# Designing a minibinder against the flagellar protein FliT

The target was the flagellar protein FliT from Eubacteriales.

Target sequence: MEEIFNNYKNITRAIILNLKNGLDVENLMNKREYIIKKIVESDFDKALLKEMYINKGIMKLDKELEEVIKEEQKSVRNELQSLYNRRKANNMYENNKKINSFFNRKI

Starting binder sequence: EEEEEEEEEEFEELEEELEEDEEEESTFRKRLYKLLGDDDDDDFEDFLYEWQEWLKQLQERRSGSAEVLRRVEKELEELQ

Predicted complex (target, then binder):
């Protein structure tokens, strides 16, 4: 039982690290899903599994994983907003340049 | 002008999707903690599965948004 939770924690820590480094995590997420399946299908006492999840730092680690994913999503959202604003400003610049070129042609 | 309006609609749709994701997240997270607080052992099993699905969905949304970001960055570089 303790071994399977150590594997759970190690995989989850690896996912967090890869997310922070911009690396792919699909294979690690699949491994995590497999570990959860093993826990659910086990003959272990479910009340004891729940106690270990809550009290052995696994719940805290799962919350950290969620927070990392959410923080990176917010970062992507902010960058998209910044790029959209820059694209909009560039369109305004090109329109003004077009108008000025029209007036200058008569010279 | 039509091009500018089209870009604003695209951005507004993206903002709406992100806001919807945040609202769904809050509701789903509250449900997950209710399952964890239940005394039923079957609810803990459901919690583990649903938590994994939630994290998978969050990661897939992040990955999709990152792809959109790279596309927009490429388009802006091509304007130079």
């Amino acid at each position: 039982m303790e071994e399977i939770f150590n594997n759970y924690k190690n995989i989850t820590r690896a996912i967090i690290l890869n997310l922070k480094n911009g690396l792919d995590v699909e294979n690690l997420m699949n491994k995590r899903e497999y570990i959860i399946k093993k826990i659910v299908e086990s003959d272990f006492d479910k009340a004891l599994l729940k106690e270990m999840y809550i009290n052995k730092g696994i719940m805290k680690l799962d919350k950290e994983l969620e927070e990392v994913i959410k923080e990176e999503q917010k970062s992507v959202r902010n960058e998209l907003q910044s790029l959209y604003n820059r694209r909009k400003a560039n369109n305004m610049y090109e329109n003004n340049k077009k108008i000025n070129s029209f007036f200058n042609r008569k010279i | 002008e039509e091009e500018e309006e089209e870009e604003e609609e695209e951005f507004e749709e993206l903002e709406e999707e992100l806001e919807e994701d945040e609202e769904e997240e809050s509701t789903f997270r509250k449900r997950l903690y209710k399952l964890l607080g239940d005394d039923d052992d079957d609810d803990f099993e459901d919690f583990l599965y649903e938590w994994q699905e939630w994290l998978k969905q969050l990661q897939e949304r992040r990955s999709g948004s990152a792809e959109v970001l790279r596309r927009v960055e490429k388009e802006l570089e091509e304007l130079q």

No affinities were measured, so every structure and binding outcome described here is a computed prediction.

## The first helix

Round 1 introduced L35M at a binder leucine with no steady target contact. The predicted binding verdict was steady, and the parent sequence was kept. Met35 only grazed the target's Lys50, so this exchange of similar hydrophobic side chains probably added little buried surface.

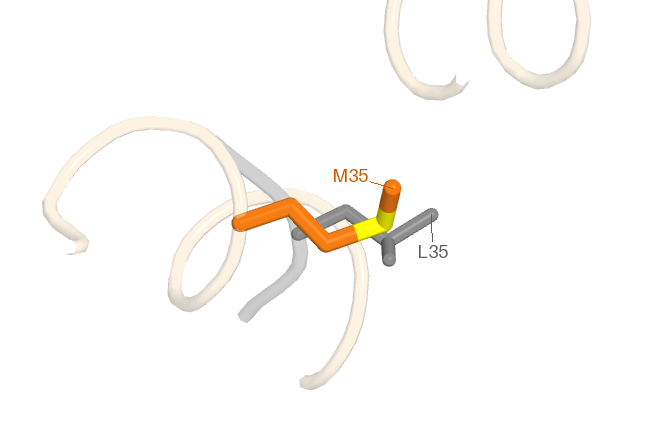
L35M, with no target residue near enough to draw; close-ups show old side chains in gray, new ones in orange and target residues in blue. The close-ups each come from a single predicted structure, whose polar contacts are dashed; the text follows the consensus of the predictions, so the two can differ.

Round 2 made D21M, replacing an aspartate that also lacked a stable partner on the target. In the model, the mutation appeared to leave the binder better at binding, and the variant became the parent sequence. Met21 made no lasting contact either, although the binder's Glu4 gained a hydrogen bond to the target's Asn91, and its Phe11 reached the target's Leu80. The benefit may have been indirect, since methionine favors helices more than aspartate does.

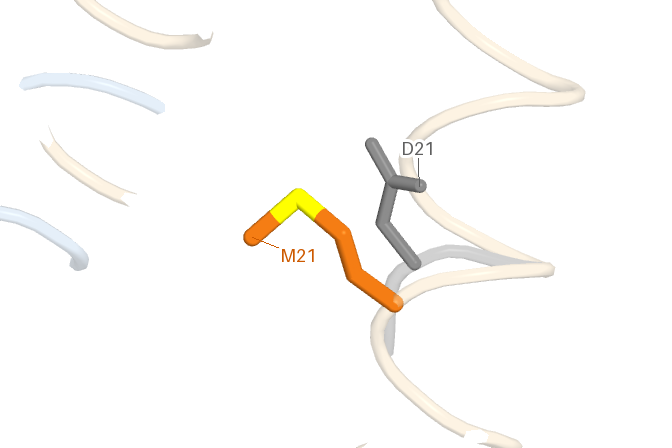
D21M, with no target residue within drawing range.

Round 3 tested F11M, where the binder's ring lay against the target's Leu80, Gln81 and Tyr84. Predicted engagement of the target waned, and Phe11 stayed. Methionine kept Leu80 and Tyr84 but traded Gln81 for the target's Leu83. A flexible chain probably filled this largely hydrophobic patch less well than a broad, rigid ring.

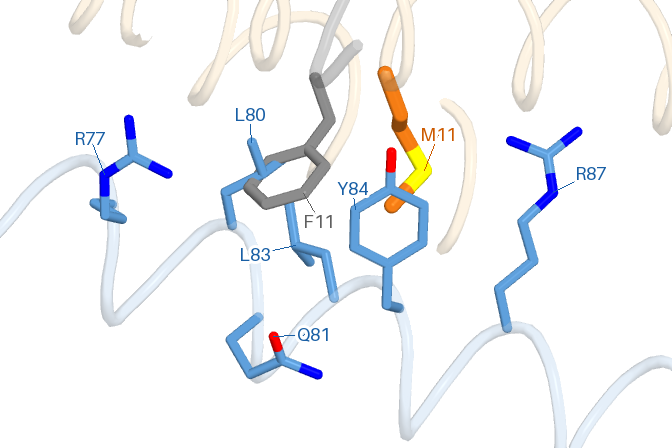
F11M beside target residues including Leu80, Gln81, Leu83 and Tyr84.

## The ends of the second helix

Round 4 made D41E in an aspartate that rested on the target's Lys46. The computed verdict was no real change in binding, so the parent sequence stood. Glu41 still touched Lys46 but also sat near the target's like-charged Asp45, and the extra reach apparently bought nothing.

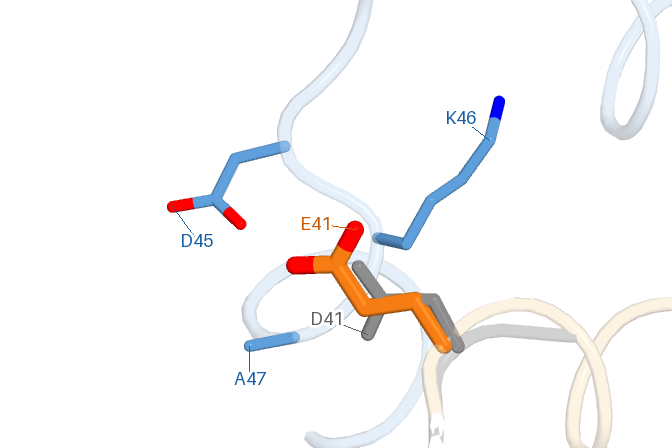
D41E with the target's Asp45, Lys46 and Ala47.

Round 5 introduced L79D near the binder's C terminus, where leucine had no regular target contact. The model left the binder no better or worse at binding, and the mutation was dropped. Asp79 also stayed clear of the target, which likely explains why so different a side chain was tolerated.

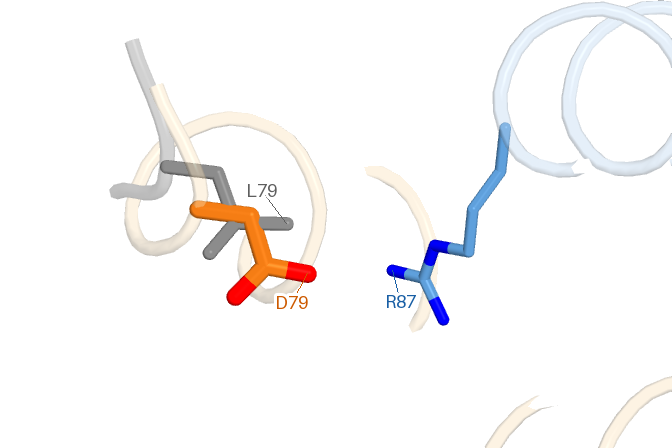
L79D near the target's Arg87, with the old binder superimposed on the new pose.

Round 6 tested L69M, at a leucine nestled against the target's Val76, Glu79 and Leu80. Predicted engagement persisted essentially unchanged, and leucine was retained. Methionine held Val76 and Glu79 but lost Leu80, suggesting some latitude in the shape of this aliphatic side chain.

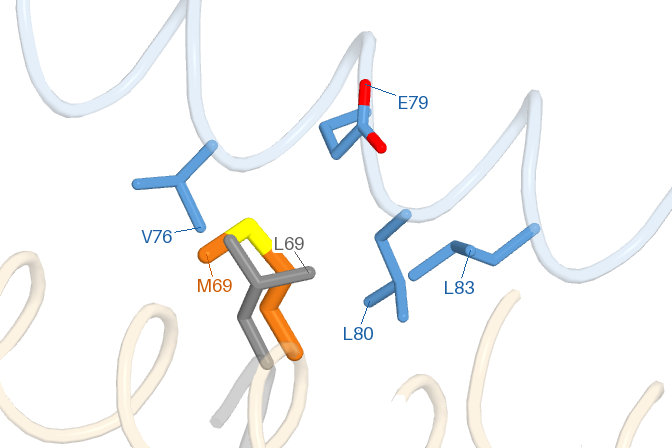
L69M among the target's Val76, Glu79, Leu80 and Leu83.

## The central face and the loop

Round 7 combined E15K, L55T, L58Y and E73Y. The binder's Glu15 had formed a salt bridge with the target's Arg77, and its Leu55 had packed against Leu65 and Glu66. Binder Leu58 had skimmed the target around Ile69, while binder Glu73 lay near the like-charged Glu79.

Predicted binding worsened sharply, and the set was discarded. The binder shifted, with its Thr55 hydrogen-bonding to the target's Arg32, its Tyr58 doing so to Glu72, and its Tyr73 resting on Leu83. Lys15 could not keep the salt bridge. Charge reversal and altered central packing were plausible causes, but could not be separated.

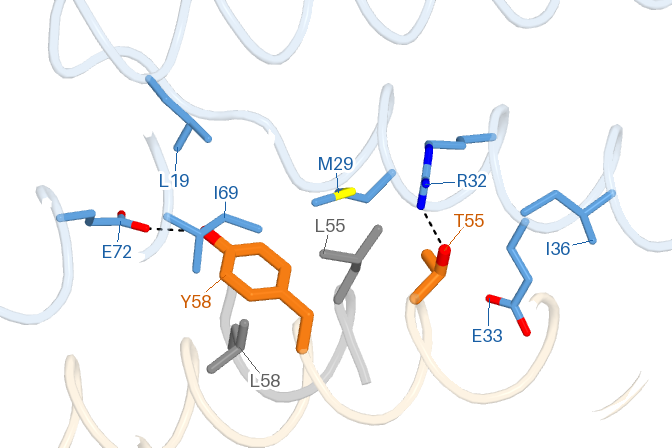
L55T and L58Y with target residues including Met29, Arg32, Ile69 and Glu72.

Round 8 brought together D38E, D41Y, F44A and Y49W. The binder's loop residue Asp38 had made a backbone hydrogen bond with the target's Lys50, and its Asp41 had touched Lys46. Binder Phe44 had covered the target's Leu49, Lys50 and Tyr53, and binder Tyr49 had covered Ile36 and Val40.

In the model, the variant appeared far worse at binding, and it was set aside. The new Tyr41 and Trp49 both spread over more of the target, but Glu38 lost the loop contact and Ala44 only brushed the target's Lys46. Wider contact nearby may have failed to make up for the missing phenyl ring and hydrogen bond.

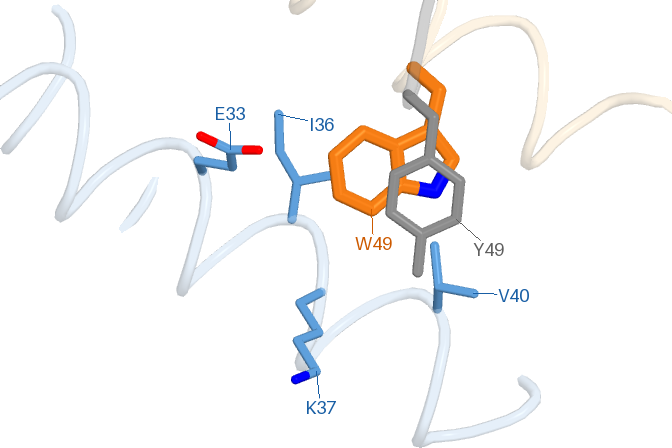
Y49W against the target's Glu33, Ile36, Lys37 and Val40.

Round 9 made F44I alone, again replacing the ring that lay on the target's Leu49, Lys50 and Tyr53. Computed engagement waned, so Phe44 remained. Isoleucine kept Leu49 and Tyr53 but touched the target's Lys46 in place of Lys50. Hydrophobicity alone seemed insufficient, probably because the site suited a larger, flatter side chain.

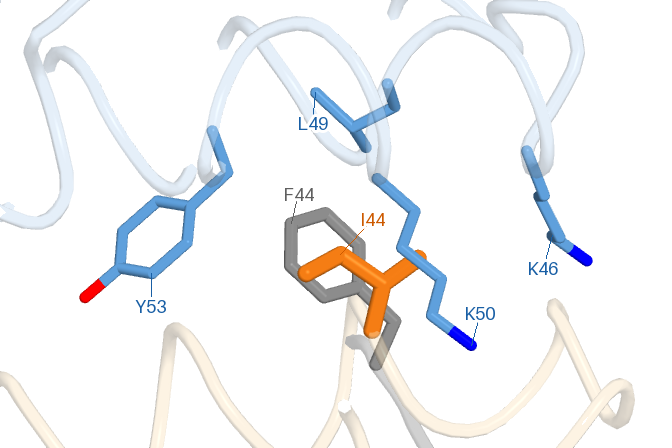
F44I with the target's Lys46, Leu49, Lys50 and Tyr53.

Round 10 combined E8L, E25K, L48H and L69M. The binder's Glu8 had hydrogen-bonded to the target's Tyr84, and its Glu25 had paired with Lys70 while lying near Glu66. Binder Leu48 had packed on the target's Tyr53, and binder Leu69 on Val76, Glu79 and Leu80.

The predicted verdict was much weaker binding, and the parent sequence stood. The model could not place this variant reliably, so its contacts were unknown. Because L69M had been neutral alone, suspicion fell on the other mutations or on the combination.

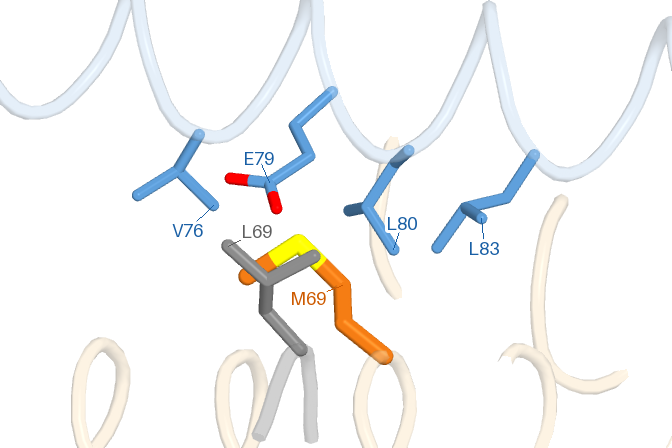
L69M with the target's Val76, Glu79, Leu80 and Leu83.

Round 11 introduced L36F, F44E, Q52E and L58R. The binder's Leu36 had packed against the target's Ile54 and Met59, with a backbone hydrogen bond to Lys50, and its Phe44 had occupied the Tyr53 patch. Binder Gln52 had hydrogen-bonded to the target's Arg32 and Met29 backbone beside Glu33, while binder Leu58 made only glancing contacts.

The model rated the binder far worse at binding, and none of these mutations survived. No dependable bound structure emerged. Placing charge in the hydrophobic site at binder position 44, or an acid beside the target's Glu33, could have contributed.

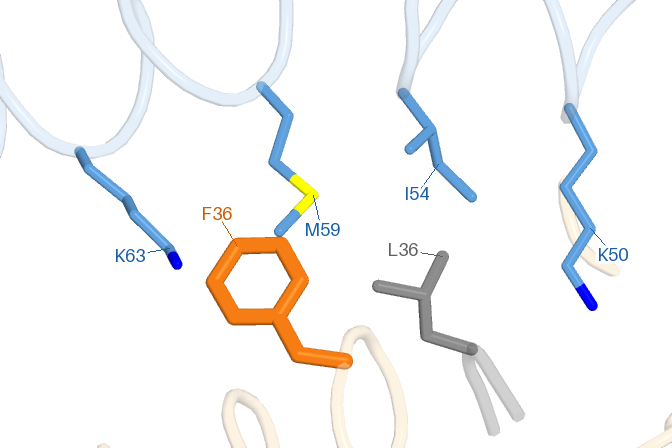
L36F near the target's Lys50, Ile54 and Met59, with the variant superimposed on the earlier design's pose.

Round 12 tested L48M, where the binder's leucine leaned on the target's Tyr53. Predicted engagement held level, and the parent sequence was kept. Met48 retained Tyr53 and extended to the target's Tyr8 and Ile36. The added packing may have been offset by the cost of ordering a more flexible chain.

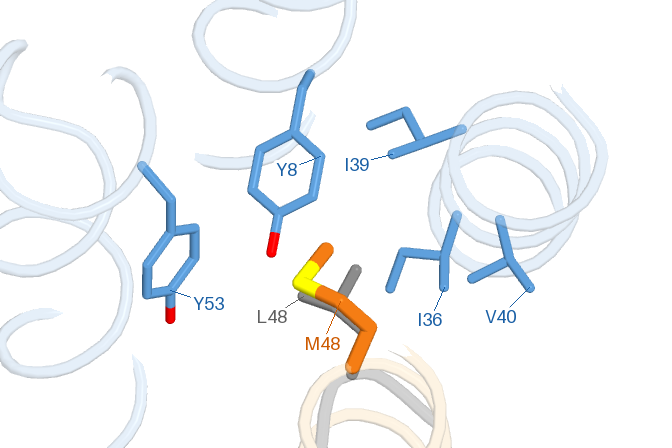
L48M among target residues including Tyr8, Ile36 and Tyr53.

## Along the second helix

Round 13 made L76A, shortening a leucine that touched the target's Leu83. The computed binding verdict was steady, and the mutation was not adopted. Ala76 lost that contact, implying that this edge of the interface contributed little.

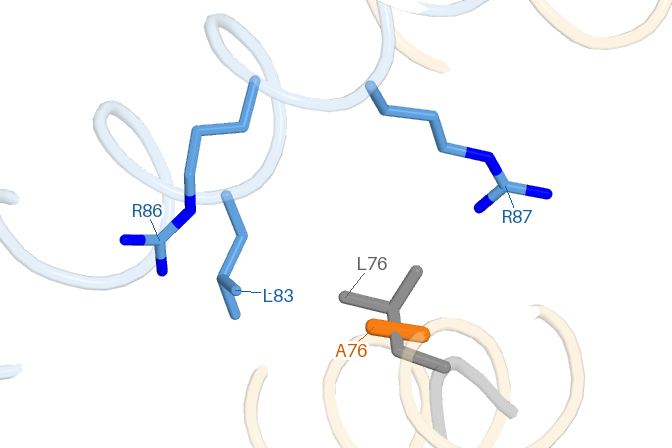
L76A near the target's Leu83, Arg86 and Arg87.

Round 14 combined L55R, R62V, S65M and L69Y. The binder's Leu55 had rested on the target's Leu65 and Glu66, and its Arg62 had packed against Leu19 and Gln73 while forming a salt bridge with Glu72. Binder Ser65 had hydrogen-bonded to the target's Gln73, and binder Leu69 had sat on Val76, Glu79 and Leu80.

In the model, the variant appeared worse at binding and was rejected. The binder moved, its Arg55 pairing with the target's Glu33 and its Tyr69 reaching Phe102 and Ile107. Val62 and Met65 still touched the target but lacked their predecessors' polar bonds. The new contacts apparently did not repay those given up.

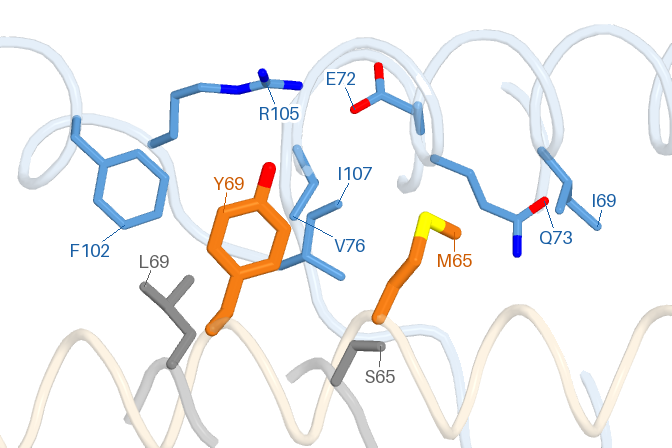
L69Y and S65M near target residues including Gln73, Val76, Phe102 and Ile107, with the old binder superimposed on the new pose.

Round 15 introduced E25Q, F44V, L55M and A66E. The binder's Glu25 had bridged to the target's Lys70, its Phe44 had filled the Tyr53 patch, its Leu55 had met Leu65 and Glu66, and its Ala66 had grazed Val76.

Predicted engagement waned, leaving the parent sequence in place. In a displaced pose, binder Gln25 hydrogen-bonded to the target's Glu66, and binder Met55 lay on Arg32, Ile36 and Asp62. The binder's new Glu66 found no steady partner, its Val44 touched only the target's Lys46, and its backbone bonds to Lys50 from positions 36 and 38 disappeared. This fitted a need for the ring at position 44 without isolating it.

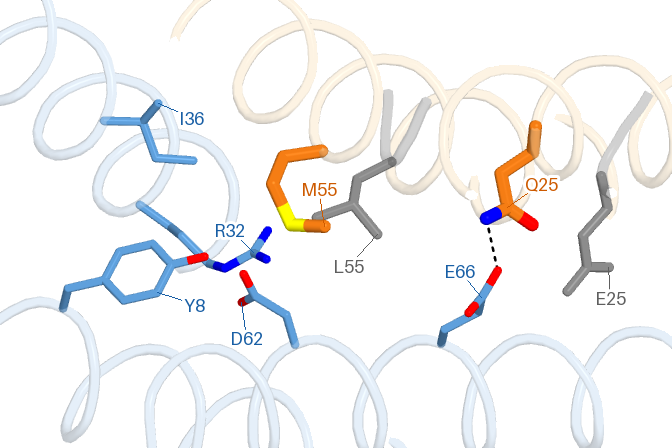
L55M and E25Q with target residues including Arg32, Ile36, Asp62 and Glu66, with the old binder superimposed on the new pose.

## The N-terminal segment and position 62

Round 16 combined E3I, E7I, E17L and S63Q. The binder's Glu3 had brushed the target's Arg87, and its Glu7 had formed a salt bridge with the same residue. Binder Glu17 and Ser63 had no persistent contacts.

The predicted verdict was improved binding, and this variant became the parent sequence. Binder Ile7 packed on the target's Tyr84, which binder Phe11 no longer touched. Ile3, Leu17 and Gln63 merely skimmed the target's Arg87, Gln73 and Asp24, respectively. Nonpolar packing on Tyr84 or less crowding of negative charge along the helix may have helped, but no mutation could be credited individually.

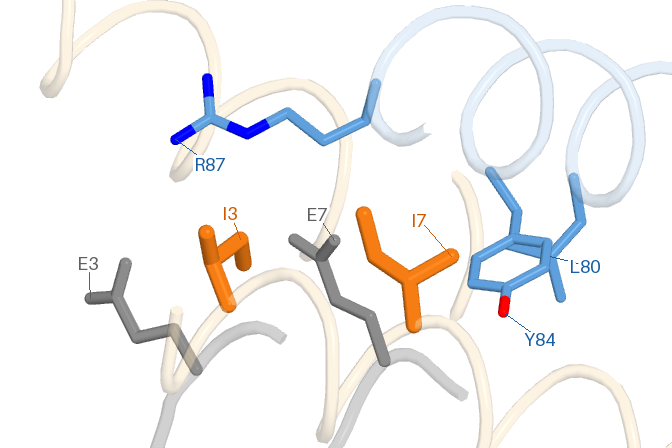
E7I and E3I beside the target's Leu80, Tyr84 and Arg87.

Round 17 made E4N, E10A, E45K and R62Y. The binder's Glu4 had paired with the target's Arg87 and hydrogen-bonded to Asn91, while its Glu10 had grazed Leu80. Binder Glu45 had formed a salt bridge with the target's Lys46, and binder Arg62 had lain against Leu19, Ile69, Glu72 and Gln73.

The model left the variant worse at binding, so it was dropped. Ala10 packed on the target's Leu80, and Tyr62 traded Ile69 for Val76. Asn4 offered Arg87 a hydrogen bond in place of a salt bridge, and Lys45 set a positive charge beside Lys46. Poorer charge complementarity was a likely contributor.

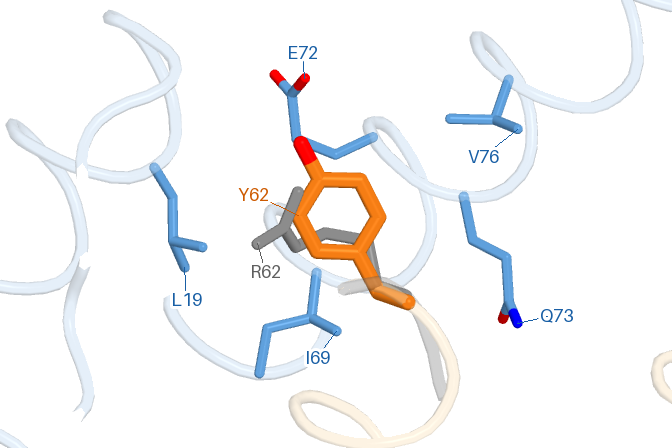
R62Y with the target's Leu19, Ile69, Glu72, Gln73 and Val76.

Round 18 combined F11M, L58I, R62F and L69F. The binder's Phe11 had packed on the target's Arg77, Leu80 and Gln81, and its Leu58 had skimmed Glu66 and Ile69. Binder Arg62 had spanned the target's Leu19 and Ile69 to Gln73, where it made a backbone hydrogen bond, and binder Leu69 had covered Val76, Glu79 and Leu80.

Computed engagement fell steeply, and the set was discarded. Met11 lost the target's Arg77, Phe62 lost Leu19, Ile69 and the hydrogen bond, and Phe69 exchanged Val76 for Leu83. Ile58 remained marginal. F11M had been unfavorable alone, but the other mutations may have added to the loss.

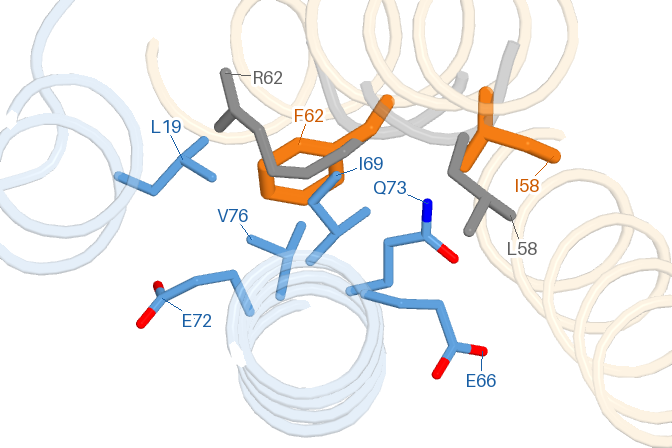
R62F and L58I near target residues including Ile69, Glu72, Gln73 and Val76.

Round 19 tested L14F, where the binder's leucine rested on the target's Arg77. Predicted binding worsened, and leucine was retained. Phe14 kept Arg77 and added the target's Gln73 and Leu80, while binder Arg62 lost its packing on Ile69. The contacts did not clearly explain the decline, though the ring may have been too bulky.

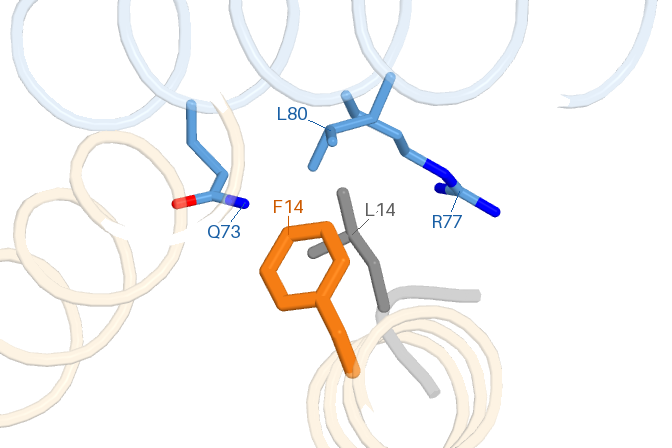
L14F against the target's Gln73, Arg77 and Leu80.

## The complex as a whole

The best design came from round 16 and carried D21M together with E3I, E7I, E17L and S63Q. It was predicted to bind far better than the starting design, with a confidently modelled interface.

Final binder sequence: EEIEEEIEEEFEELEELLEEMEEEESTFRKRLYKLLGDDDDDDFEDFLYEWQEWLKQLQERRQGSAEVLRRVEKELEELQ

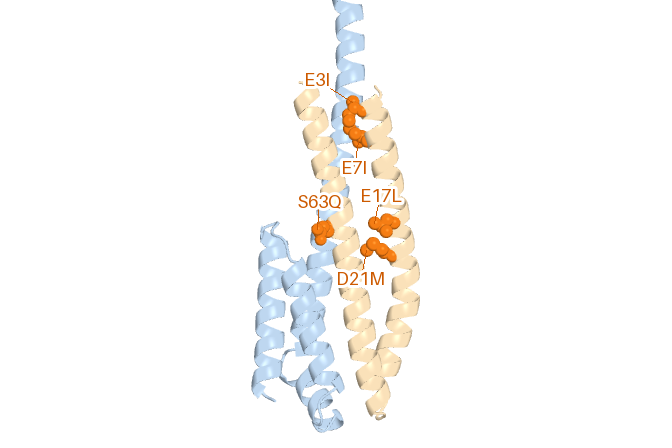
The final complex, with the target in pale blue, the binder in pale orange and side chains that differ from the start as orange spheres.

Against FliT, the predictions favored phenylalanine at binder position 11, on the target's Arg77, Leu80 and Gln81, and at position 44, on Leu49, Lys50 and Tyr53. Single mutations supported both. Leucine was preferred to phenylalanine at binder position 14, while leucine or methionine served at 48 and 69. Positions 35, 76 and 79 tolerated the changes tried. Methionine at 21 was favored despite making no steady contact, as was the group of mutations that put isoleucine at 7 against the target's Tyr84.

The modelled interface also kept binder glutamates at 4, 15, 25 and 45 opposite the target's Arg87, Arg77, Lys70 and Lys46. Binder Leu36 and Asp38 held the target's Lys50 through backbone bonds, and binder Gln52, Leu55 and Arg62 lined the middle of the site. These positions were changed only in groups, all predicted to bind worse, so their individual worth remained uncertain. The binder's Trp51 and Trp54 hydrogen-bonded to the target's Asp62 and Glu66 but were never varied.

Overall, the predictions favored preserving the aromatic anchors and charge pairs while adjusting their surroundings. They argued against shrinking those rings, placing lysine opposite the target's basic residues, or adding bulk merely to touch more surface.